# Nanobody variants against coiled-coil-helix-coiled-coil-helix domain-containing protein 7

The target is coiled-coil-helix-coiled-coil-helix domain-containing protein 7 from Polyphaga.

Target sequence: MKNKDAETLNPCLKEQEQTYKCFHENNFDKDACQLHIENYKTCKAFWNSVRSDRRRKGIYPLLPPVEEREHIKKEYLQAK

Starting nanobody, numbered sequentially along the chain: EVQLVESGGGLVQAGGSLRLSCVASGIGANLDFMAWYRQPPGNERDWVATILGLETYYADSVKGRFTVSRDNAKNTLYLQMNSLEPEDTATYYCWDGFNDIWGQGTLVTVSS

This is the structural model for those sequences.
Amino acid sequence: MKNKDAETLNPCLKEQEQTYKCFHENNFDKDACQLHIENYKTCKAFWNSVRSDRRRKGIYPLLPPVEEREHIKKEYLQAK
Amino acid sequence: EVQLVESGGGLVQAGGSLRLSCVASGIGANLDFMAWYRQPPGNERDWVATILGLETYYADSVKGRFTVSRDNAKNTLYLQMNSLEPEDTATYYCWDGFNDIWGQGTLVTVSS
Repeated sequence: MKNKDAETLNPCLKEQEQTYKCFHENNFDKDACQLHIENYKTCKAFWNSVRSDRRRKGIYPLLPPVEEREHIKKEYLQAK
Repeated sequence: EVQLVESGGGLVQAGGSLRLSCVASGIGANLDFMAWYRQPPGNERDWVATILGLETYYADSVKGRFTVSRDNAKNTLYLQMNSLEPEDTATYYCWDGFNDIWGQGTLVTVSS
């Protein structure tokens, strides 16, 4: 129930879960998990830029549906 | 650069409550990944609670008594502490996980 709703609203759910799992496994030592933190941060920044671009273009929903995300990700990464 | 300022600490009797605040400011300030840690006198800094995206996580010692939350409109992270015990005595720090920045801390003293 929660994970289904969370995945729909959070395109970076896997990256977030990996970050927390790292913290849990390392007694919440922030220095042990910097790679996971950066991965999560990068994911959030990417999808925020996608939402901003779609807002400018009038494309809704701003956050693409789950099933379209891989295709849209490829399009944005290739356009760069 | 991001700056964090904690407030709300003080002296409280066991069984009491306090609400800590952490105001984030500066370019890049973001509350998506924030945590509370505490450092008891003479001890290492211990993790207390984390807010990460829409999820919250708590150390076993505070679960059910402490609640982390945020108000994005005010760029403020909160820690509501209920049923306080003398063992909760510590300097409480907020931490910005994305920027790896700490506040200067706010002291909480719980008397018996």

All structures and effects on binding are computed predictions, with no laboratory measurement behind them.

## Glu55 to Gln and Phe98 to His

The binder is changed by Glu55 to Gln in CDR2 and Phe98 to His in CDR3, and the predicted result is impaired binding. In the baseline, the best design so far, Glu55 only grazes target Gln16. Phe98 packs against target Tyr40 and Lys41, and its backbone hydrogen-bonds to Lys41. The variant has no reliable pose. The smaller, more polar histidine may cover this patch poorly, but the two mutations are not separated.

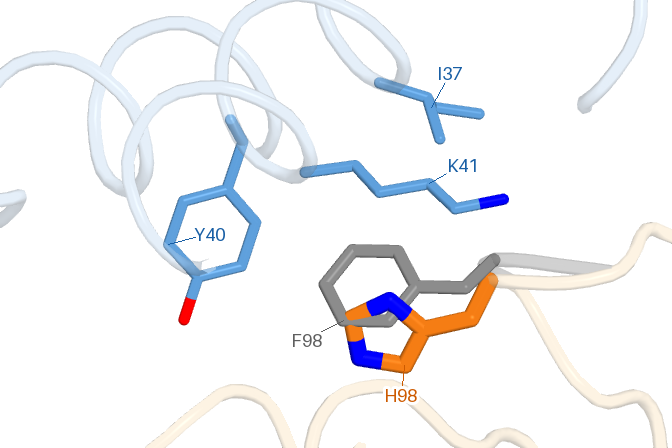
Phe98 to His, overlaid on the baseline pose, with the old side chain in gray, the new one in orange and target Ile37, Tyr40 and Lys41 in blue. Throughout, dashed lines are the polar contacts of just the one model drawn; the text goes by what most predictions agree on, which may be fewer bonds.

## Thr56 to Gly and Tyr57 to Ala

The variant with Thr56 to Gly and Tyr57 to Ala, both in CDR2, is modelled as a compromised binder. Thr56 has no consistent target contact, whereas Tyr57 rests against target Tyr20. Alanine offers little surface for that packing, and glycine may loosen the loop. Either could explain why the variant cannot be placed with confidence.

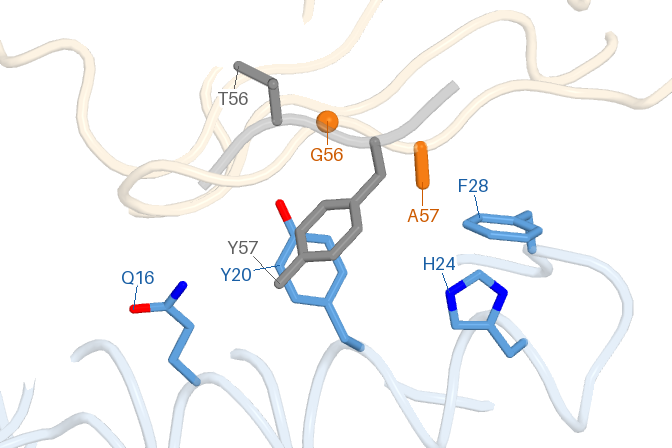
Tyr57 to Ala and Thr56 to Gly, with target Gln16, Tyr20, His24 and Phe28.

## Trp95 to Glu and Asp100 to Gln

Trp95 to Glu with Asp100 to Gln, both in CDR3, is predicted to reduce affinity. Trp95 lies against target Phe23 and Lys30, and Asp100 forms a salt bridge with the same lysine. The mutations remove both a large nonpolar surface and that charge partner. The new glutamate apparently does not compensate, and no dependable complex emerges.

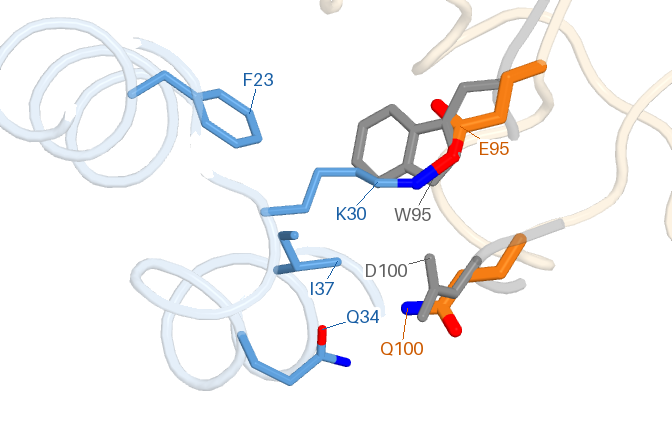
Trp95 to Glu and Asp100 to Gln, with target Phe23, Lys30, Gln34 and Ile37.

## Tyr57 to Val and Asn99 to Tyr

After Tyr57 to Val in CDR2 and Asn99 to Tyr in CDR3, computed binding is reduced. Valine may be too short to reach target Tyr20 as Tyr57 does. Asn99 only brushes target Lys41, and a ring there need not add useful contact. The pose is uncertain, so neither explanation can be checked.

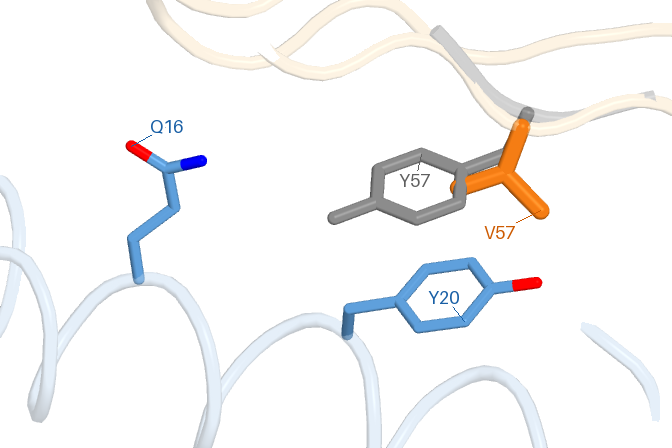
Tyr57 to Val, overlaid on the baseline pose, with target Gln16 and Tyr20.

## Leu52 to Tyr and Gly53 to Asp

Leu52 to Tyr with Gly53 to Asp, both in CDR2, is expected to hurt binding. Leu52 sits among target Gln16, Tyr20 and Tyr40 and makes a backbone hydrogen bond to Gln16. Gly53 lightly touches Gln16 and Tyr40. Enlarging both residues may crowd this part of the interface, although the variant gives no firm pose to confirm it.

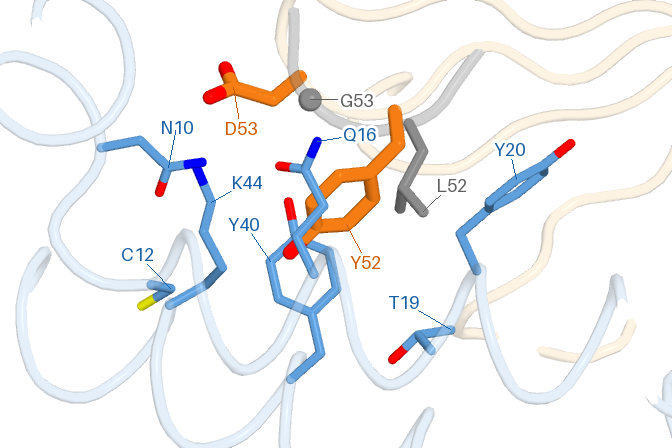
Leu52 to Tyr and Gly53 to Asp, overlaid on the baseline pose, with target residues including Gln16, Thr19, Tyr20 and Tyr40.

## Tyr57 to Asp and Phe98 to Glu

The form with Tyr57 to Asp and Phe98 to Glu is predicted to grip the target less tightly. Carboxylates replace the rings that meet target Tyr20 in CDR2 and target Tyr40 and Lys41 in CDR3. Glutamate could in principle pair with lysine, but no well-defined complex results. The lost packing and the cost of burying charge probably outweigh any attraction.

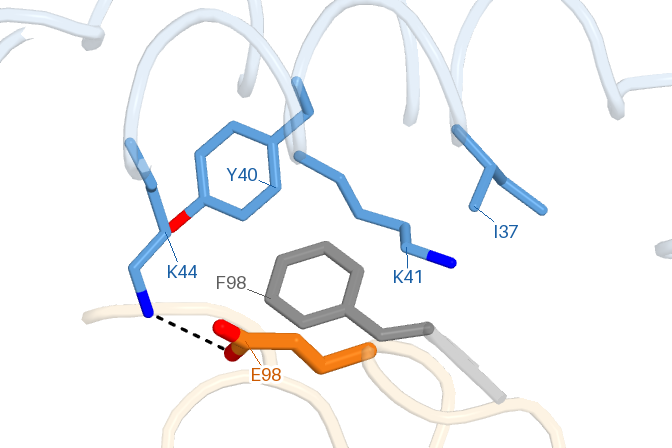
Phe98 to Glu, with target Ile37, Tyr40, Lys41 and Lys44.

## Asp100 to Trp

The binder is changed by Asp100 to Trp alone, and the computed effect is impairment. Asp100 pairs with target Lys30 but also lies near the like-charged target Asp31. Tryptophan removes both attraction and repulsion, and the pose becomes unreliable. Together with the earlier glutamine variant, this suggests that the salt bridge is worth keeping, though tryptophan's bulk may also matter.

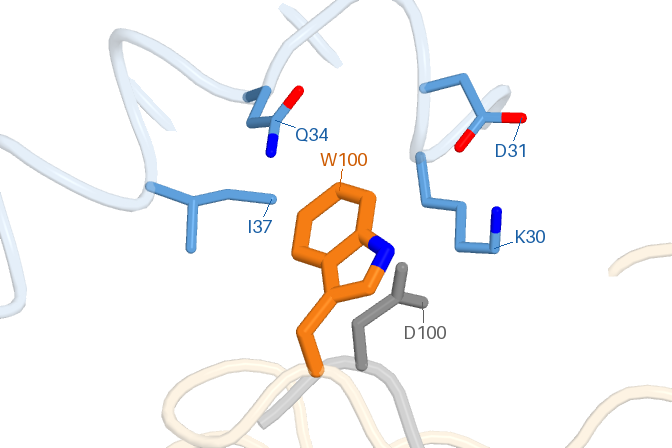
Asp100 to Trp, with target Lys30, Asp31, Gln34 and Ile37.

## Gly53 to Trp and Phe98 to Gln

The variant with Gly53 to Trp and Phe98 to Gln is modelled as a severely compromised binder. The largest side chain enters CDR2 where glycine just meets target Gln16 and Tyr40, while CDR3 loses its ring against Tyr40 and Lys41. No credible pose is found. Crowding at one site and weaker packing at the other are both plausible causes.

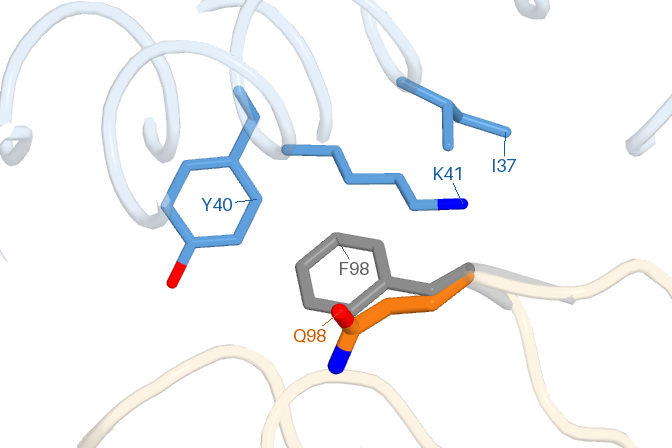
Phe98 to Gln, overlaid on the baseline pose, with target Ile37, Tyr40 and Lys41.

## Leu54 to Met

Leu54 to Met in CDR2 is predicted to be about affinity-neutral. Both side chains make only glancing contact with target Gln16. Exchanging similarly sized nonpolar residues at the edge of the interface appears to matter little, and the starting design remains the baseline.

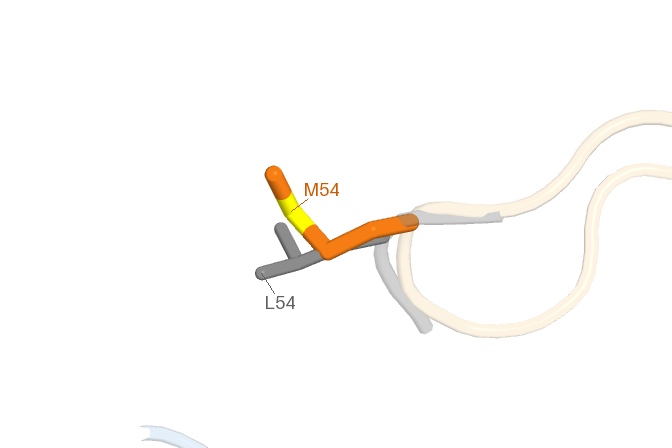
Leu54 to Met, with no target residue near enough to be drawn.

## Gly97 to Leu and Phe98 to Met

After Gly97 to Leu and Phe98 to Met in CDR3, predicted binding is greatly reduced. Gly97 lies just within reach of target Ile37, where a side chain may clash or distort the loop. Methionine keeps position 98 nonpolar but lacks the flat ring that meets target Tyr40 and Lys41. The variant's placement is unresolved, as is each mutation's share of the loss.

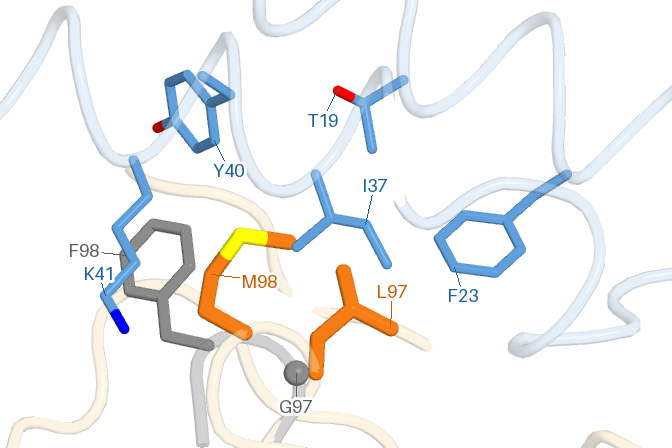
Phe98 to Met and Gly97 to Leu, overlaid on the baseline pose, with target residues including Phe23, Ile37, Tyr40 and Lys41.

## Gly97 to Asn and Phe98 to Ala

Gly97 to Asn with Phe98 to Ala is expected to hurt binding badly. Asparagine adds a polar group near target Ile37, and alanine removes most of the surface facing target Tyr40 and Lys41. Again there is no trustworthy pose. Every replacement of Phe98 so far accompanies a predicted loss, but always alongside another mutation.

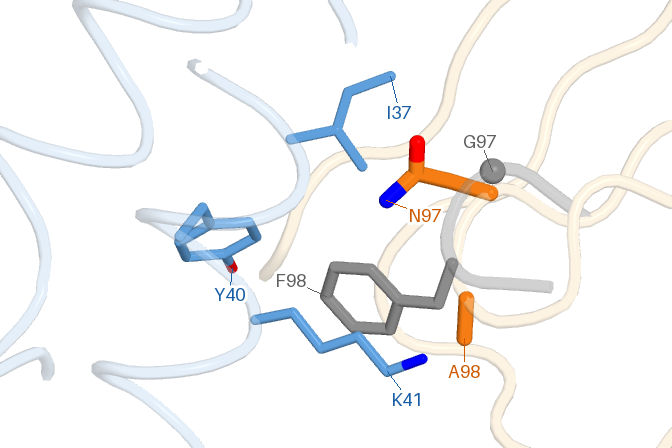
Phe98 to Ala and Gly97 to Asn, overlaid on the baseline pose, with target Ile37, Tyr40 and Lys41.

## Leu52 to Val and Gly97 to Arg

The form with Leu52 to Val and Gly97 to Arg is predicted to grip the target far less tightly. Valine shortens the side chain lodged among target Gln16, Tyr20 and Tyr40, and arginine brings bulk and charge near target Ile37. The complex is poorly defined. Large predicted losses now accompany leucine, asparagine and arginine at binder position 97, here with Phe98 intact, which suggests that the site needs glycine's small size or flexibility.

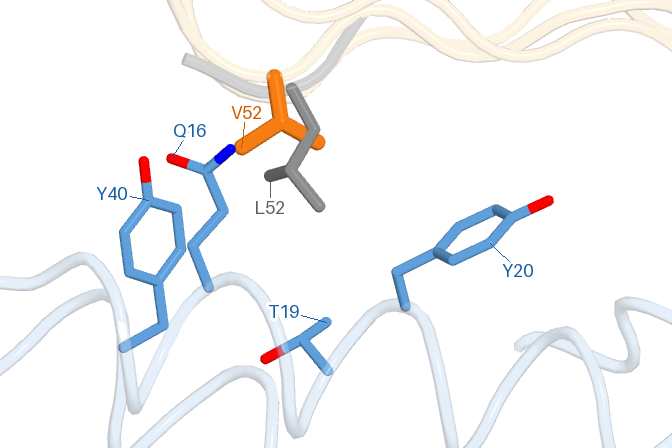
Leu52 to Val, overlaid on the baseline pose, with target Gln16, Thr19, Tyr20 and Tyr40.

## Tyr57 to Phe

The binder is changed by Tyr57 to Phe, and impaired binding is predicted. Only a hydroxyl is removed from the ring that rests on target Tyr20, yet the pose is no longer secure. The baseline shows no hydrogen bond from that hydroxyl to the target, so the contacts do not explain the result. The starting design is still the baseline.

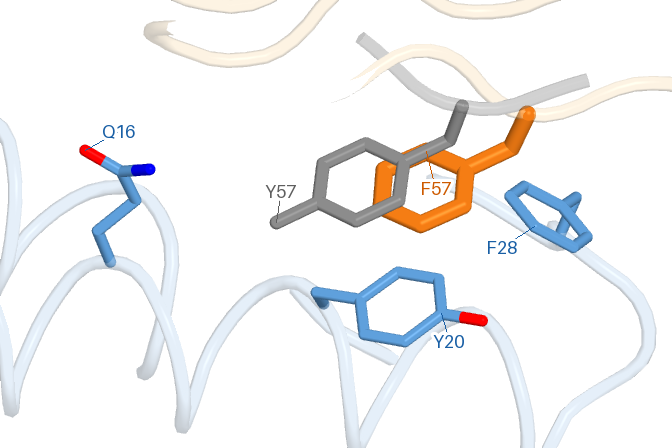
Tyr57 to Phe, with target Gln16, Tyr20 and Phe28.

## Phe33 to Leu

The variant Phe33 to Leu in CDR1 is modelled as a greatly improved binder. Phe33 packs against target Thr19, Phe23 and Ile37, and leucine keeps Phe23 and Ile37 while giving up Thr19. Other binder residues gain packing: Asp32 against target Tyr40, Leu52 against Thr19 and Trp95 against Ile37. The smaller, still hydrophobic side chain probably lets its neighbors settle closer to the target helices. This variant becomes the baseline.

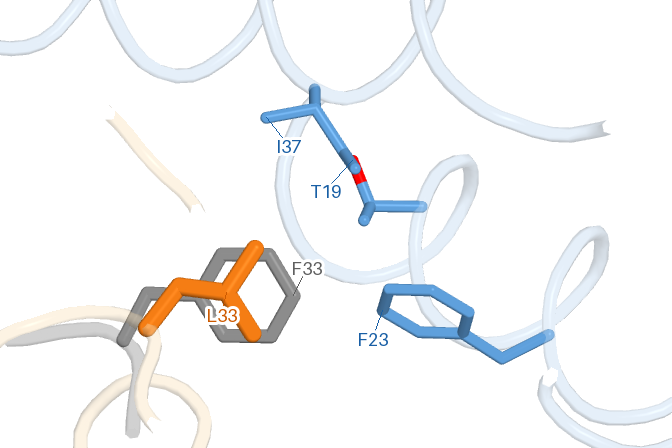
Phe33 to Leu, with target Thr19, Phe23 and Ile37.

## Glu55 to Arg and Tyr57 to Met

On the Leu33 baseline, Glu55 to Arg with Tyr57 to Met is predicted to enhance affinity. Where Glu55 only grazes target Gln16, Arg55 forms a salt bridge with target Glu17 and lies against Tyr20. Met57 keeps the packing on target Tyr20 and Phe28 that Tyr57 has in this baseline, so a ring is not essential here.

The surrounding contacts also shift. Binder Leu52 gains target Phe23, and binder Phe98 gains target Lys44. Binder Trp95 leaves Phe23, and hydrogen bonds are lost from binder Tyr37 to the target Phe28 backbone and from the Leu52 backbone to target Gln16. Neither mutation can be credited alone, and both are carried forward.

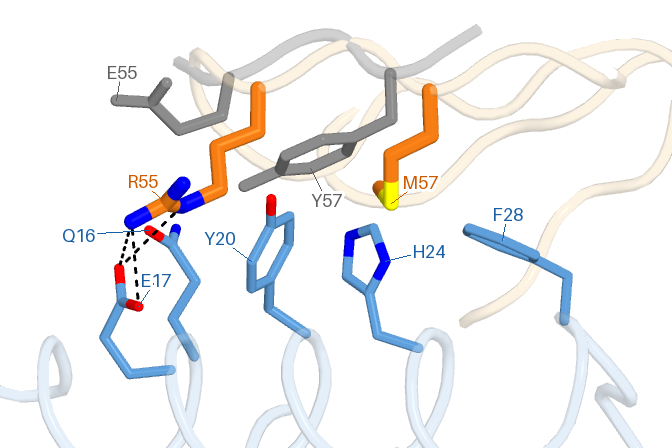
Tyr57 to Met and Glu55 to Arg, with target Gln16, Glu17, Tyr20, His24 and Phe28.

## Arg55 to Ser

After Arg55 to Ser, computed binding is essentially unchanged. Serine loses the salt bridge to target Glu17 but still packs against Tyr20. The bridge therefore seems to add little, perhaps because water competes for both charges. The preceding gain may instead reflect Met57, the removal of Glu55 or the shared Tyr20 contact. The baseline keeps Arg55.

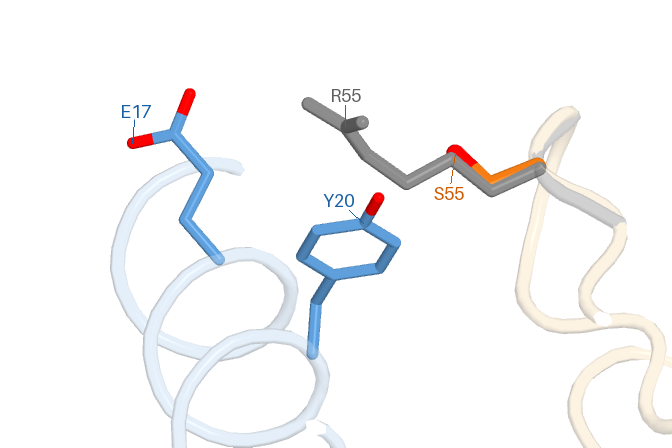
Arg55 to Ser, with target Glu17 and Tyr20.

## Asn30 to Asp and Asp32 to Ala

Asn30 to Asp with Asp32 to Ala, both in CDR1, is expected to help binding. In the baseline, Asn30 has no persistent target contact, while Asp32 forms a salt bridge with target Lys44 and both hydrogen-bonds to and packs against target Tyr40. In the variant, Asp30 takes over the salt bridge, and Ala32 packs against Tyr40 and Lys44 without the hydrogen bond. Binder Arg55 also gains packing on target Glu17.

Moving the charge along the loop may preserve the ion pair while placing a more suitable nonpolar group against the tyrosine. The mutations are assessed only as a pair, and both are kept.

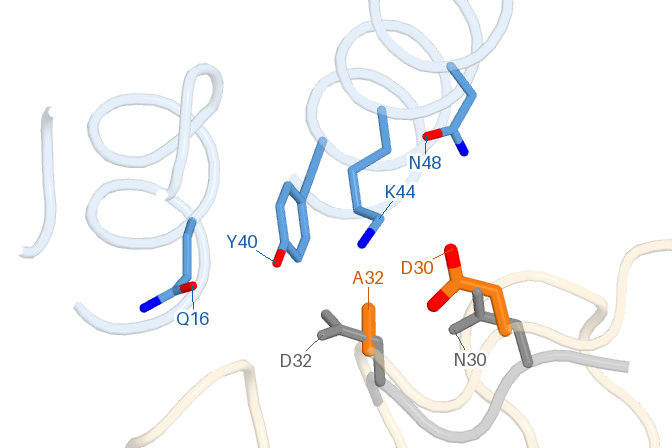
Asp32 to Ala and Asn30 to Asp, with target Gln16, Tyr40, Lys44 and Asn48.

## Final design

The best design carries Asn30 to Asp, Asp32 to Ala, Phe33 to Leu, Glu55 to Arg and Tyr57 to Met. It is predicted to bind far better than the starting nanobody, with a confidently modelled interface.

Final sequence: EVQLVESGGGLVQAGGSLRLSCVASGIGADLALMAWYRQPPGNERDWVATILGLRTMYADSVKGRFTVSRDNAKNTLYLQMNSLEPEDTATYYCWDGFNDIWGQGTLVTVSS

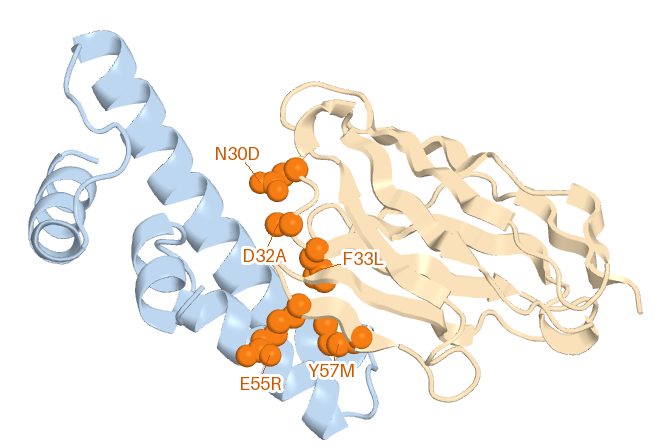
The whole final complex, with the target in pale blue, the binder in pale orange and side chains that differ from the start as orange spheres.

## What the predictions favor

The predictions favor closely fitted nonpolar side chains on the target's helical face. Binder Leu33 covers target Phe23 and Ile37, and this reduction in size is the clearest individual gain. Binder Leu52 reaches target Gln16, Thr19, Tyr20, Phe23 and Tyr40, while the flexible Met57 spans Tyr20, Phe23 and Phe28. Framework Trp47 also meets Phe28. Around target Tyr40 and Lys44, the favored design has a small Ala32 and an aromatic Phe98, which also contacts Lys41.

Acidic binder residues are favored opposite the target's lysines: Asp30 for Lys44, and Asp100 for Lys30, against which binder Trp95 and Trp102 also pack. Binder position 55 accepts arginine or serine against target Tyr20, and position 54 accepts leucine or methionine.

The predictions argue against adding side chains at binder Gly53 or Gly97, resizing Leu52, replacing Trp95 or Phe98, or removing the charge of Asp100. Alanine, valine, aspartate and phenylalanine at position 57 are also disfavored, at least in the starting design. Most of these cautions come from paired mutations with uncertain poses, so they apply less firmly to any single residue.